Scientist: What kind of surface does the binder cover on this target, an HTH hxlR-type domain-containing protein from Bacteroidota?

Colleague: A mostly helical, largely hydrophobic one, with a few polar side chains and some loop residues.

Scientist: The target sequence is: MRKTNSTNSLNEQVLAAHCGVTFAMTLLTGRWKINVLWMLKNGVNRYGQLKNKIAGISEKMLTERLRELEAEGLVIRKDLQTIPPHVEYELSEAGRLLAPILDQLSDWGDEVRFLVPAQSTN

The starting design, a 65-residue minibinder, is: DPVARYYDELFEEAQERLIEALRRGASEDEIERAGDAVIEAMVLQFLYRRRRAAASGEGSSRASQ

The two are predicted to dock like this:
Amino acid sequence: MRKTNSTNSLNEQVLAAHCGVTFAMTLLTGRWKINVLWMLKNGVNRYGQLKNKIAGISEKMLTERLRELEAEGLVIRKDLQTIPPHVEYELSEAGRLLAPILDQLSDWGDEVRFLVPAQSTN
Amino acid sequence: DPVARYYDELFEEAQERLIEALRRGASEDEIERAGDAVIEAMVLQFLYRRRRAAASGEGSSRASQ
Repeated sequence: MRKTNSTNSLNEQVLAAHCGVTFAMTLLTGRWKINVLWMLKNGVNRYGQLKNKIAGISEKMLTERLRELEAEGLVIRKDLQTIPPHVEYELSEAGRLLAPILDQLSDWGDEVRFLVPAQSTN
Repeated sequence: DPVARYYDELFEEAQERLIEALRRGASEDEIERAGDAVIEAMVLQFLYRRRRAAASGEGSSRASQ
């Protein structure tokens, strides 16, 4: 007798994974959100640096993305209280759990751009 | 492992759609949607692997051989 509950078990696993991915997608999707996270993971931690390194991002959008990520608990804003003012952003402990997927996305993107014709930047 | 295989197939299909759209010069909206599908498939693979590792990693992956 080889008939098992594997179909039901697969459906339950897919449904459970769907809940997790739906939540993760709310944290990761949104124009520029992954770009900000990736830059923070790699040590780009000042507002001006983020603005300069993320091509095409406006100040309004960068401010909104940082605020969202902070509210979601993925990013910590640190005011170092110096003169002149010095504010840094960094990944929280929860945000650092995303580091492996951010690395996978970066590696995958590097591979894909070699498989397609050169794309116009911007 | 059928869950892992399902997510691998989703990723392969999403990747093919994205590459085809890029080669064809599809609209920015189509490329963005195709890219989101790739990200979603990668997140599914990532979360599944973490959940499996957290559950002790040995429990069930051999059942379908």

Colleague: All structures and outcomes here are computed from modelled complexes, and none is measured. Each step changes the incumbent, the best design so far, and is compared with it. The starting design itself cannot be placed on the target with confidence.

Scientist: Is V38M, in the binder's second helix, likely to improve, impair or maintain binding?

Colleague: It likely impairs binding, so Val38 stays. Neither version has a reliable pose, which leaves no contacts to explain why the longer methionine fares worse.

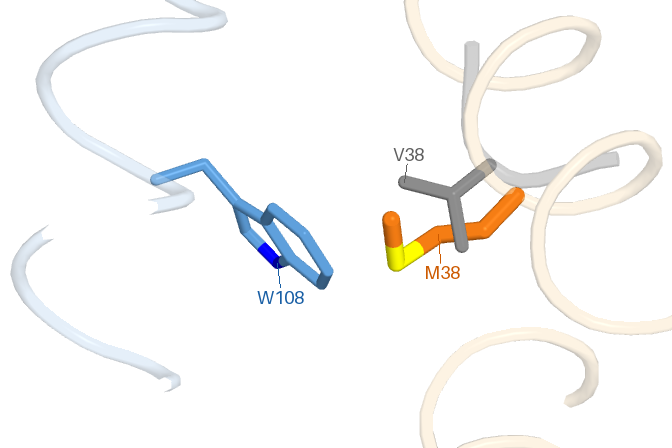
V38M is shown with target Trp108, with the old side chain in gray, the new one in orange and the target residue in blue. Throughout, dashed lines are the polar contacts of just the one model drawn; the text counts only contacts that most of the models share.

Scientist: Does Q15M, in the first helix, give better affinity than the incumbent has?

Colleague: No, predicted affinity is poorer, and the change is dropped. A polar amide gives way to a hydrophobic side chain, but the binder's placement is uncertain with either, so the cause is unclear.

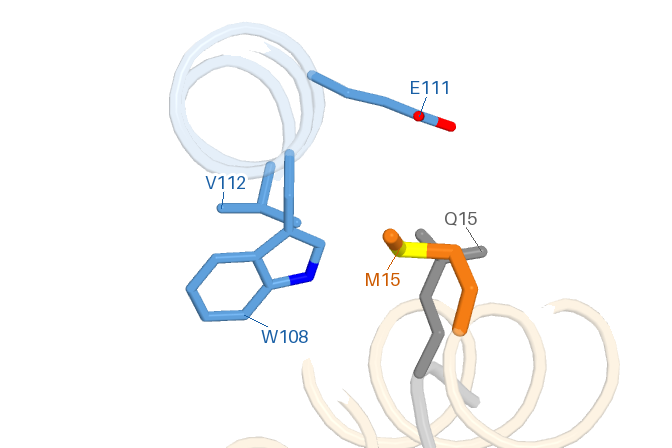
Q15M is shown with target Trp108, Glu111 and Val112.

Scientist: Is the M42V variant, changed in the second helix, predicted to bind more strongly?

Colleague: No, it appears comparable, and the starting design remains the incumbent. Where Met42 has no dependable placement, the compact Val42 rests against target Gln104 and Leu105, though this brings no clear advantage.

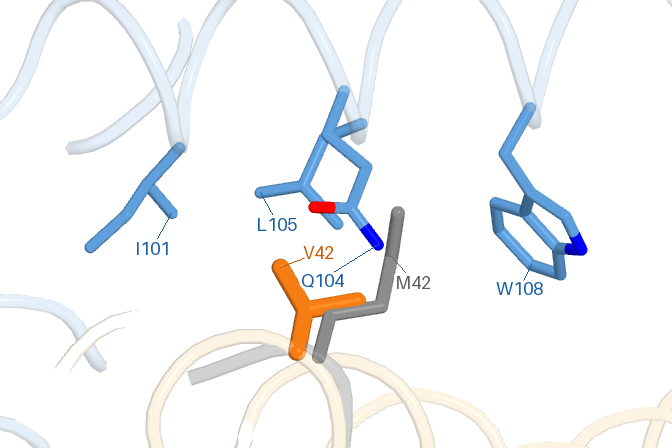
M42V is shown with target Ile101, Gln104, Leu105 and Trp108.

Scientist: How would you classify E40Y, also in the second helix: enhancing, neutral or detrimental?

Colleague: Neutral for predicted affinity, so it is not kept. The incumbent offers no trustworthy contacts for Glu40, while Tyr40 lies against target Val21 and Met25. An aromatic ring is a plausible partner for those nonpolar residues, yet no benefit follows.

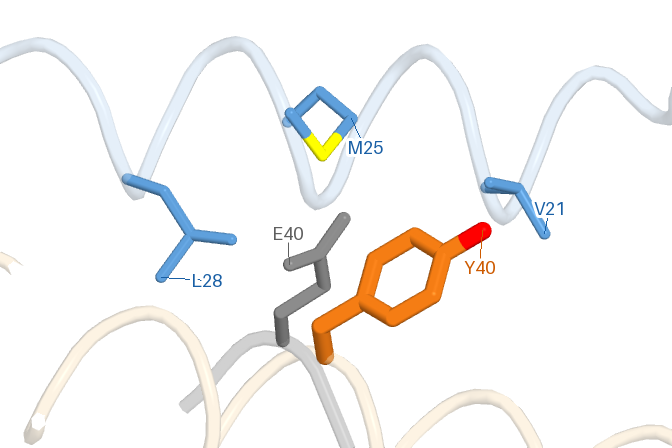
E40Y is shown with target Val21, Met25 and Leu28.

Scientist: Can Y7F, early in the first helix, be regarded as beneficial for engaging the target?

Colleague: No, it is predicted to be inconsequential, and Tyr7 stays. The change removes only the ring's hydroxyl, and the pose is unresolved with or without it.

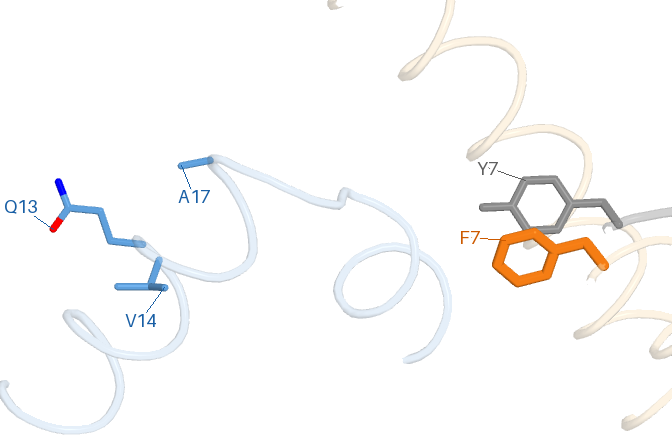
Y7F is shown with target Gln13, Val14 and Ala17.

Scientist: What is your estimate for V38Y, which puts an aromatic ring in the second helix?

Colleague: It likely impairs binding and is set aside. Both methionine and tyrosine fare worse than valine, which may mean that room is limited here. Without a credible pose before or after, that remains a guess.

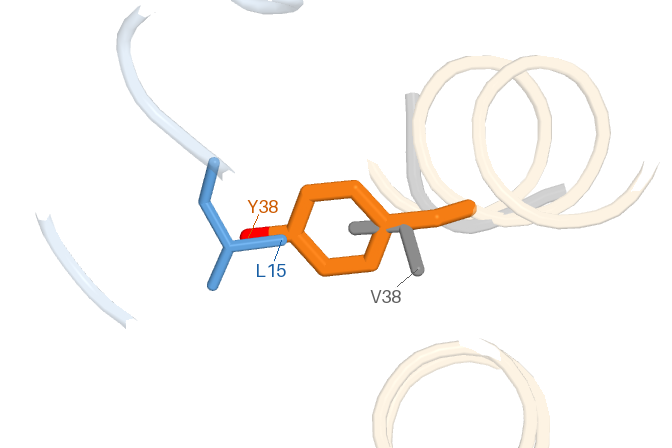
V38Y is shown with target Leu15, with the old binder laid onto the new pose.

Scientist: Do Q15S and M42V together, one in each helix, give better affinity?

Colleague: Yes, predicted affinity is better, and this pair becomes the incumbent. In place of an uncertain pose, binder Ser15 now touches and hydrogen-bonds to target Trp108, while binder Val42 nestles against target Ile101, Gln104 and Leu105. Since M42V alone is neutral, the serine seems to matter, although it may need the valine alongside it.

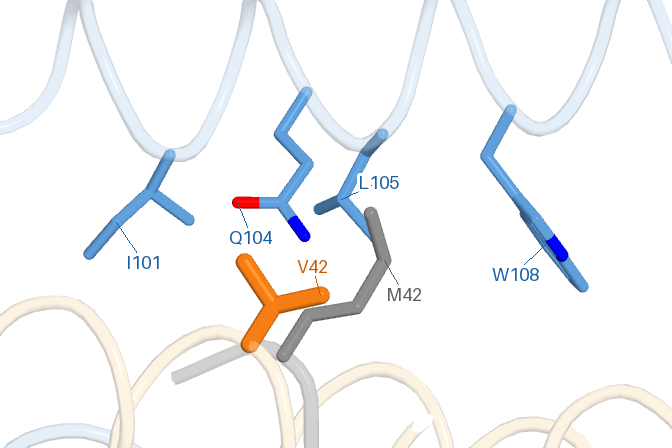
M42V is shown with target Ile101, Gln104, Leu105 and Trp108.

Scientist: Is I39L, in the second helix, predicted to bind more strongly?

Colleague: Yes, it appears to, and it is carried forward. Ile39 contacts target Met25 and Leu105, whereas Leu39 contacts Met25 and Leu28. Binder Val42 also loses touch with target Leu105. Leucine is the same size as isoleucine but branches farther from the backbone, so the gain probably reflects a better fit of shape.

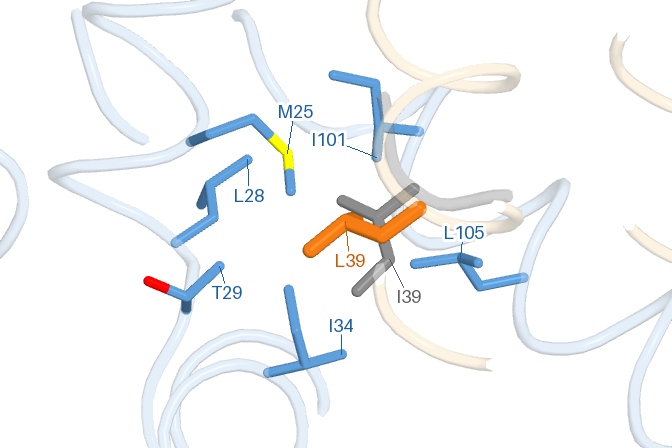
I39L is shown with target Met25, Leu28, Thr29, Ile34, Ile101 and Leu105.

Scientist: Is E40D, at the neighbouring position, enhancing, neutral or detrimental?

Colleague: Strongly detrimental in the prediction, so Glu40 stays. Glutamate leans on target Met25, while aspartate only grazes Val21 and Met25. Binder Leu44 gains a contact with target His18, which does not compensate. The charge is unchanged and tyrosine is tolerated in the starting design, so this position seems to need reach.

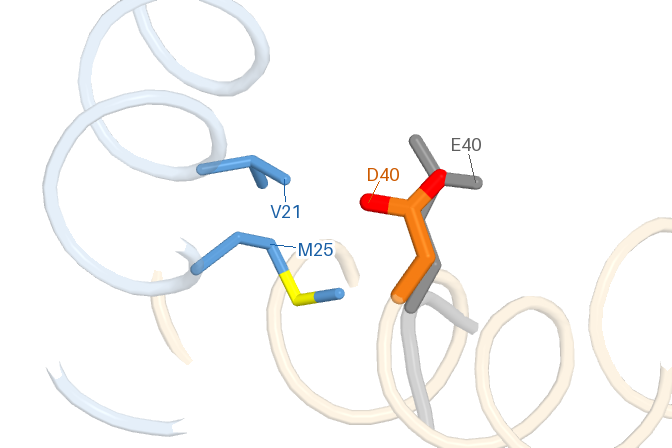
E40D is shown with target Val21 and Met25.

Scientist: Can V42R, in the second helix, be considered beneficial?

Colleague: No, it is predicted to be highly detrimental, and Val42 is retained. Valine sits against target Ile101 and Gln104, and with arginine the binder has no reliable placement. A long, charged side chain is probably hard to bury on this mostly nonpolar patch.

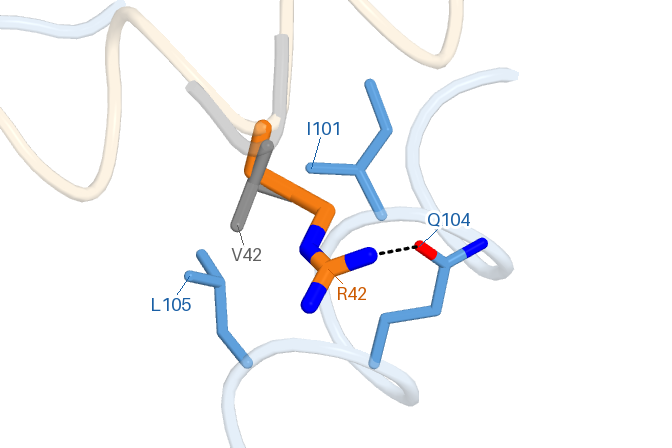
V42R is shown with target Ile101, Gln104 and Leu105.

Scientist: Would F11I with I19F, both in the first helix, improve, impair or maintain binding?

Colleague: They likely impair it severely, and neither is kept. In the incumbent, Phe11 meets target Trp108, and Ile19 meets target Val112 and Val116. With both changed, the pose becomes uncertain. Losing a ring beside the tryptophan or crowding the valines could be responsible, but this step cannot separate the two.

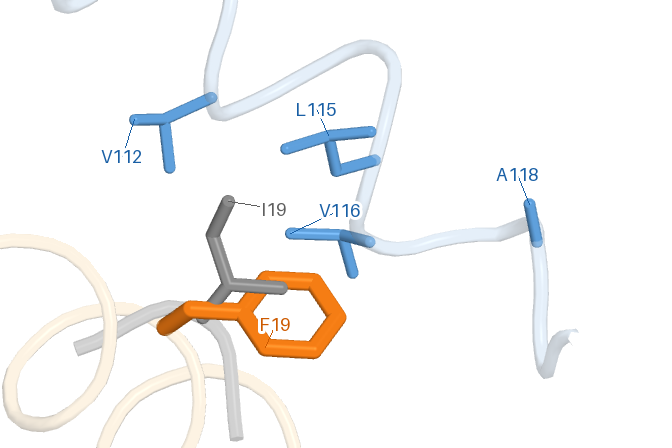
I19F is shown with target Val112, Leu115, Val116 and Ala118.

Scientist: Does L39A, in the second helix, give better affinity than the incumbent has?

Colleague: No, predicted affinity is far poorer, so Leu39 stays. Leucine reaches target Met25 and Leu28, while the alanine variant finds no convincing pose. A lone methyl group presumably leaves that hydrophobic space unfilled.

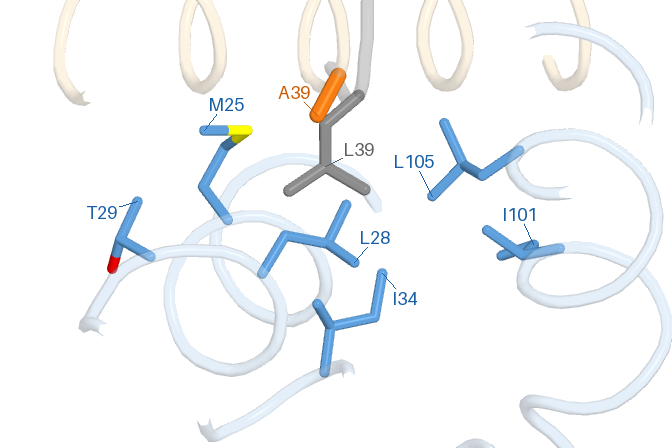
L39A is shown with target Met25, Leu28, Thr29, Ile34, Ile101 and Leu105.

Scientist: Is the F11K variant, changed in the first helix, expected to bind more strongly?

Colleague: No, it is predicted to bind far more weakly and is discarded. Phe11 lies against target Trp108, and with lysine the complex is no longer well defined. Both variants lacking this phenylalanine fare badly, consistent with a need for an aromatic partner, though only this one isolates the position.

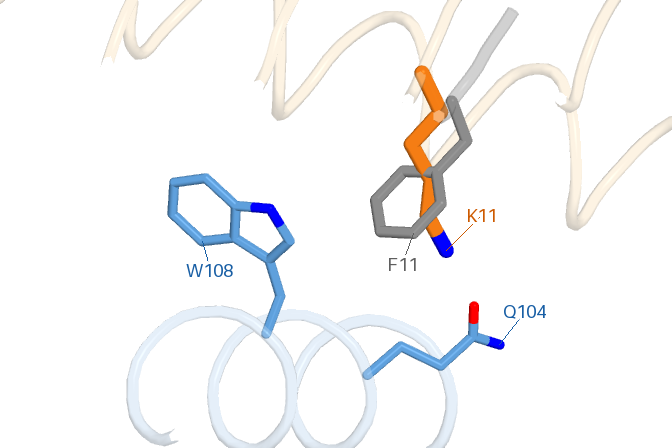
F11K is shown with target Gln104 and Trp108.

Scientist: How does R23M, late in the first helix, classify for affinity?

Colleague: As detrimental in the model, so Arg23 stays. Arginine donates a hydrogen bond to the backbone of target Leu115, which methionine trades for contact with Val116. Binder Leu22, Leu39 and Val42 also gain contacts with target Gln119, Ile34 and Leu105, respectively. The hydrogen bond seems to be worth more than the added packing.

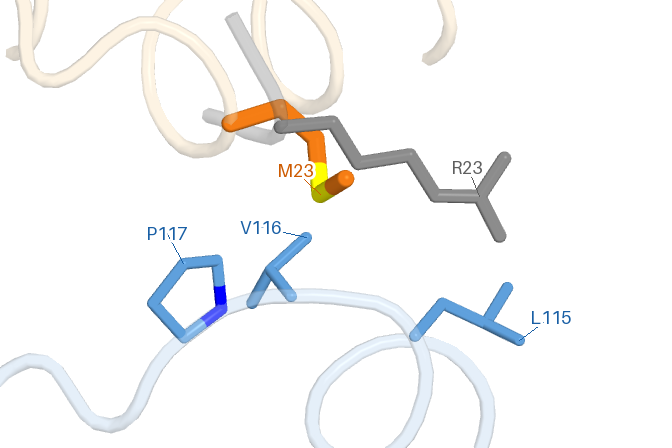
R23M is shown with target Leu115, Val116 and Pro117.

Scientist: Is I19R, one helical turn earlier, beneficial for engaging the target?

Colleague: No, the predicted loss is large, and Ile19 is kept. Isoleucine covers target Val112 and Val116, whereas arginine leaves the pose in doubt. Those valines offer nothing to balance a charge, which probably explains the preference.

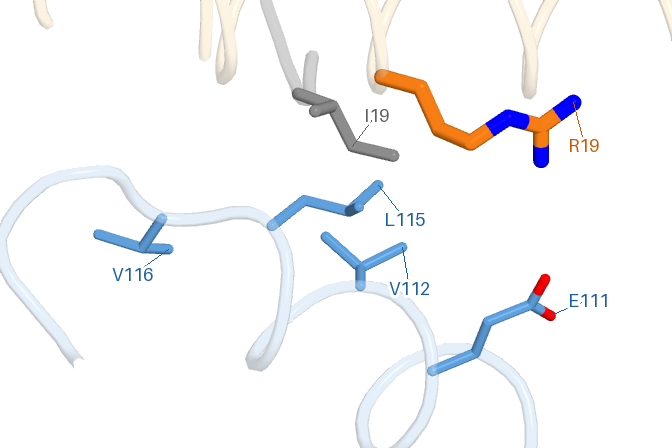
I19R is shown with target Glu111, Val112, Leu115 and Val116.

Scientist: What do you estimate for S15Q, which restores the original residue in the first helix?

Colleague: It likely impairs binding, so Ser15 stays. Serine and glutamine both touch and hydrogen-bond to target Trp108, so the contacts do not explain the difference, nor does binder Val42 regaining target Leu105. Given that methionine also fares poorly here, a small polar residue may sit more comfortably beside the bulky ring.

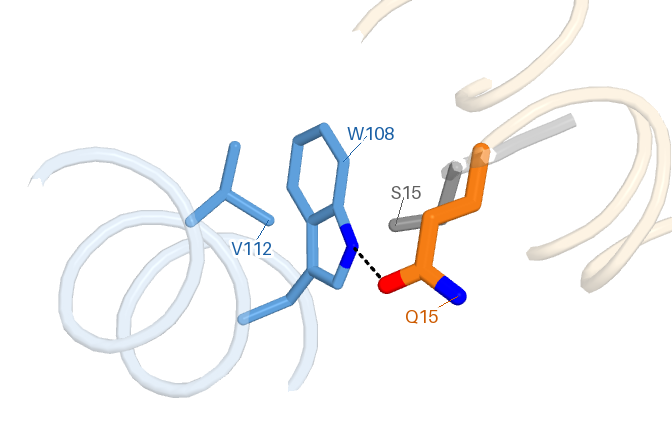
S15Q is shown with target Trp108 and Val112.

Scientist: Does Y7A, which removes a ring from the first helix, give better affinity?

Colleague: No, predicted affinity is about equal, and the incumbent stands. Tyr7 only brushes target Ala17, and Ala7 has no consistent partner. Binder Glu40 picks up target Val21, and binder Arg51 hydrogen-bonds to the backbone of target Ala16, to no net effect. With phenylalanine also neutral, position 7 looks peripheral.

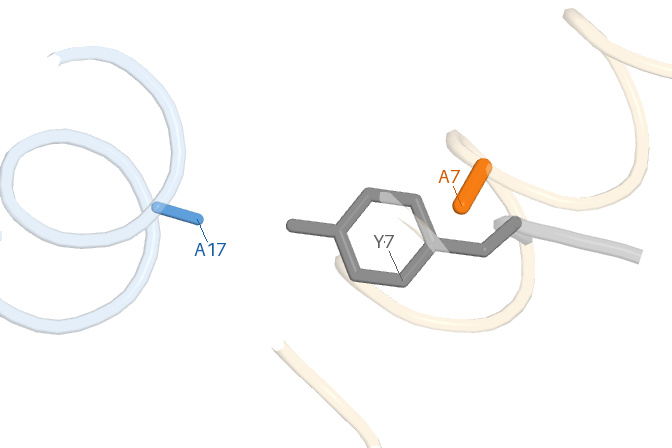
Y7A is shown with target Ala17.

Scientist: Is L44S, in the second helix, predicted to bind more strongly?

Colleague: Yes, it appears to, and it becomes the incumbent. Leu44 presses against target Val21, while Ser44 hardly reaches it. Less contact does not by itself explain a gain. Perhaps the smaller residue lets the helix settle more favorably.

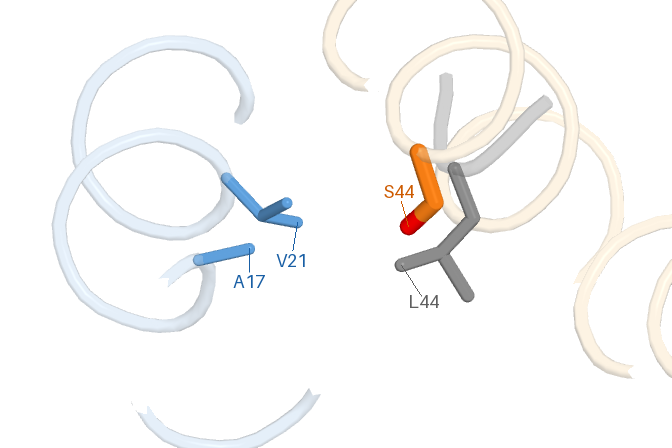
L44S is shown with target Ala17 and Val21.

Scientist: Would you call F46E, farther along that helix, enhancing, neutral or detrimental?

Colleague: Enhancing, by prediction, and it is kept. Glu46 lies against target Pro100 and Ile101 just as Phe46 does. Elsewhere, binder Val43 gains contact with target Ile101, and binder Arg50 gains a hydrogen bond to the backbone of target Leu97. Glutamate's methylene groups may preserve the packing while removal of the ring lets its neighbours approach.

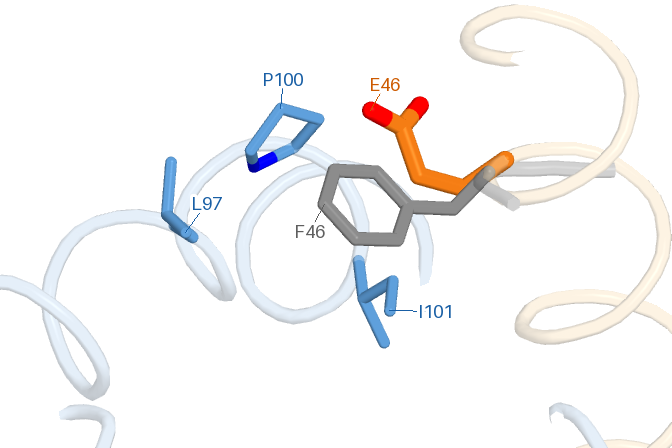
F46E is shown with target Leu97, Pro100 and Ile101.

Scientist: Which design is best overall?

Colleague: The one carrying Q15S, I39L, M42V, L44S and F46E. It is predicted to bind far better than the starting design, and its interface is modelled with confidence. Its sequence is: DPVARYYDELFEEASERLIEALRRGASEDEIERAGDAVLEAVVSQELYRRRRAAASGEGSSRASQ

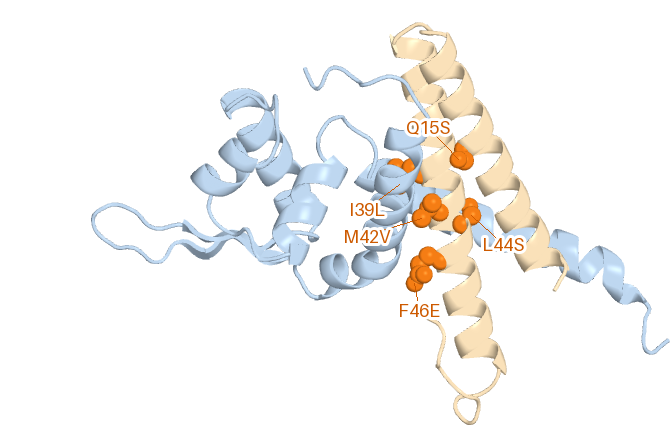
The whole final complex is shown with the target in pale blue, the binder in pale orange and the side chains that differ from the start as orange spheres.

Scientist: What does this target want from a binder?

Colleague: The predictions favor two helices laid across its hydrophobic surface. Target Trp108 is a focal point, met by binder Phe11, Ser15, Leu18 and Val38. The preferred side chains are aromatic at 11 and small and hydrogen-bonding at 15, with weaker evidence for a compact one at 38. Farther along, binder Ile19 supplies an aliphatic partner for target Val112 and Val116, and binder Arg23 bonds to the target backbone.

On the second helix, they favor leucine at 39 against target Met25 and Leu28, enough length at 40 to reach target Val21 and Met25, and an uncharged residue such as valine at 42. Serine at 44 and glutamate at 46 are preferred to the larger hydrophobic residues they replace, while position 7, back on the first helix, seems permissive.

The changes to avoid, by these predictions, are positive charges at binder positions 11, 19 and 42, shorter side chains at 39 and 40, bulkier ones at 15 and 38, and trading the hydrogen bond at 23 for more hydrophobic contact.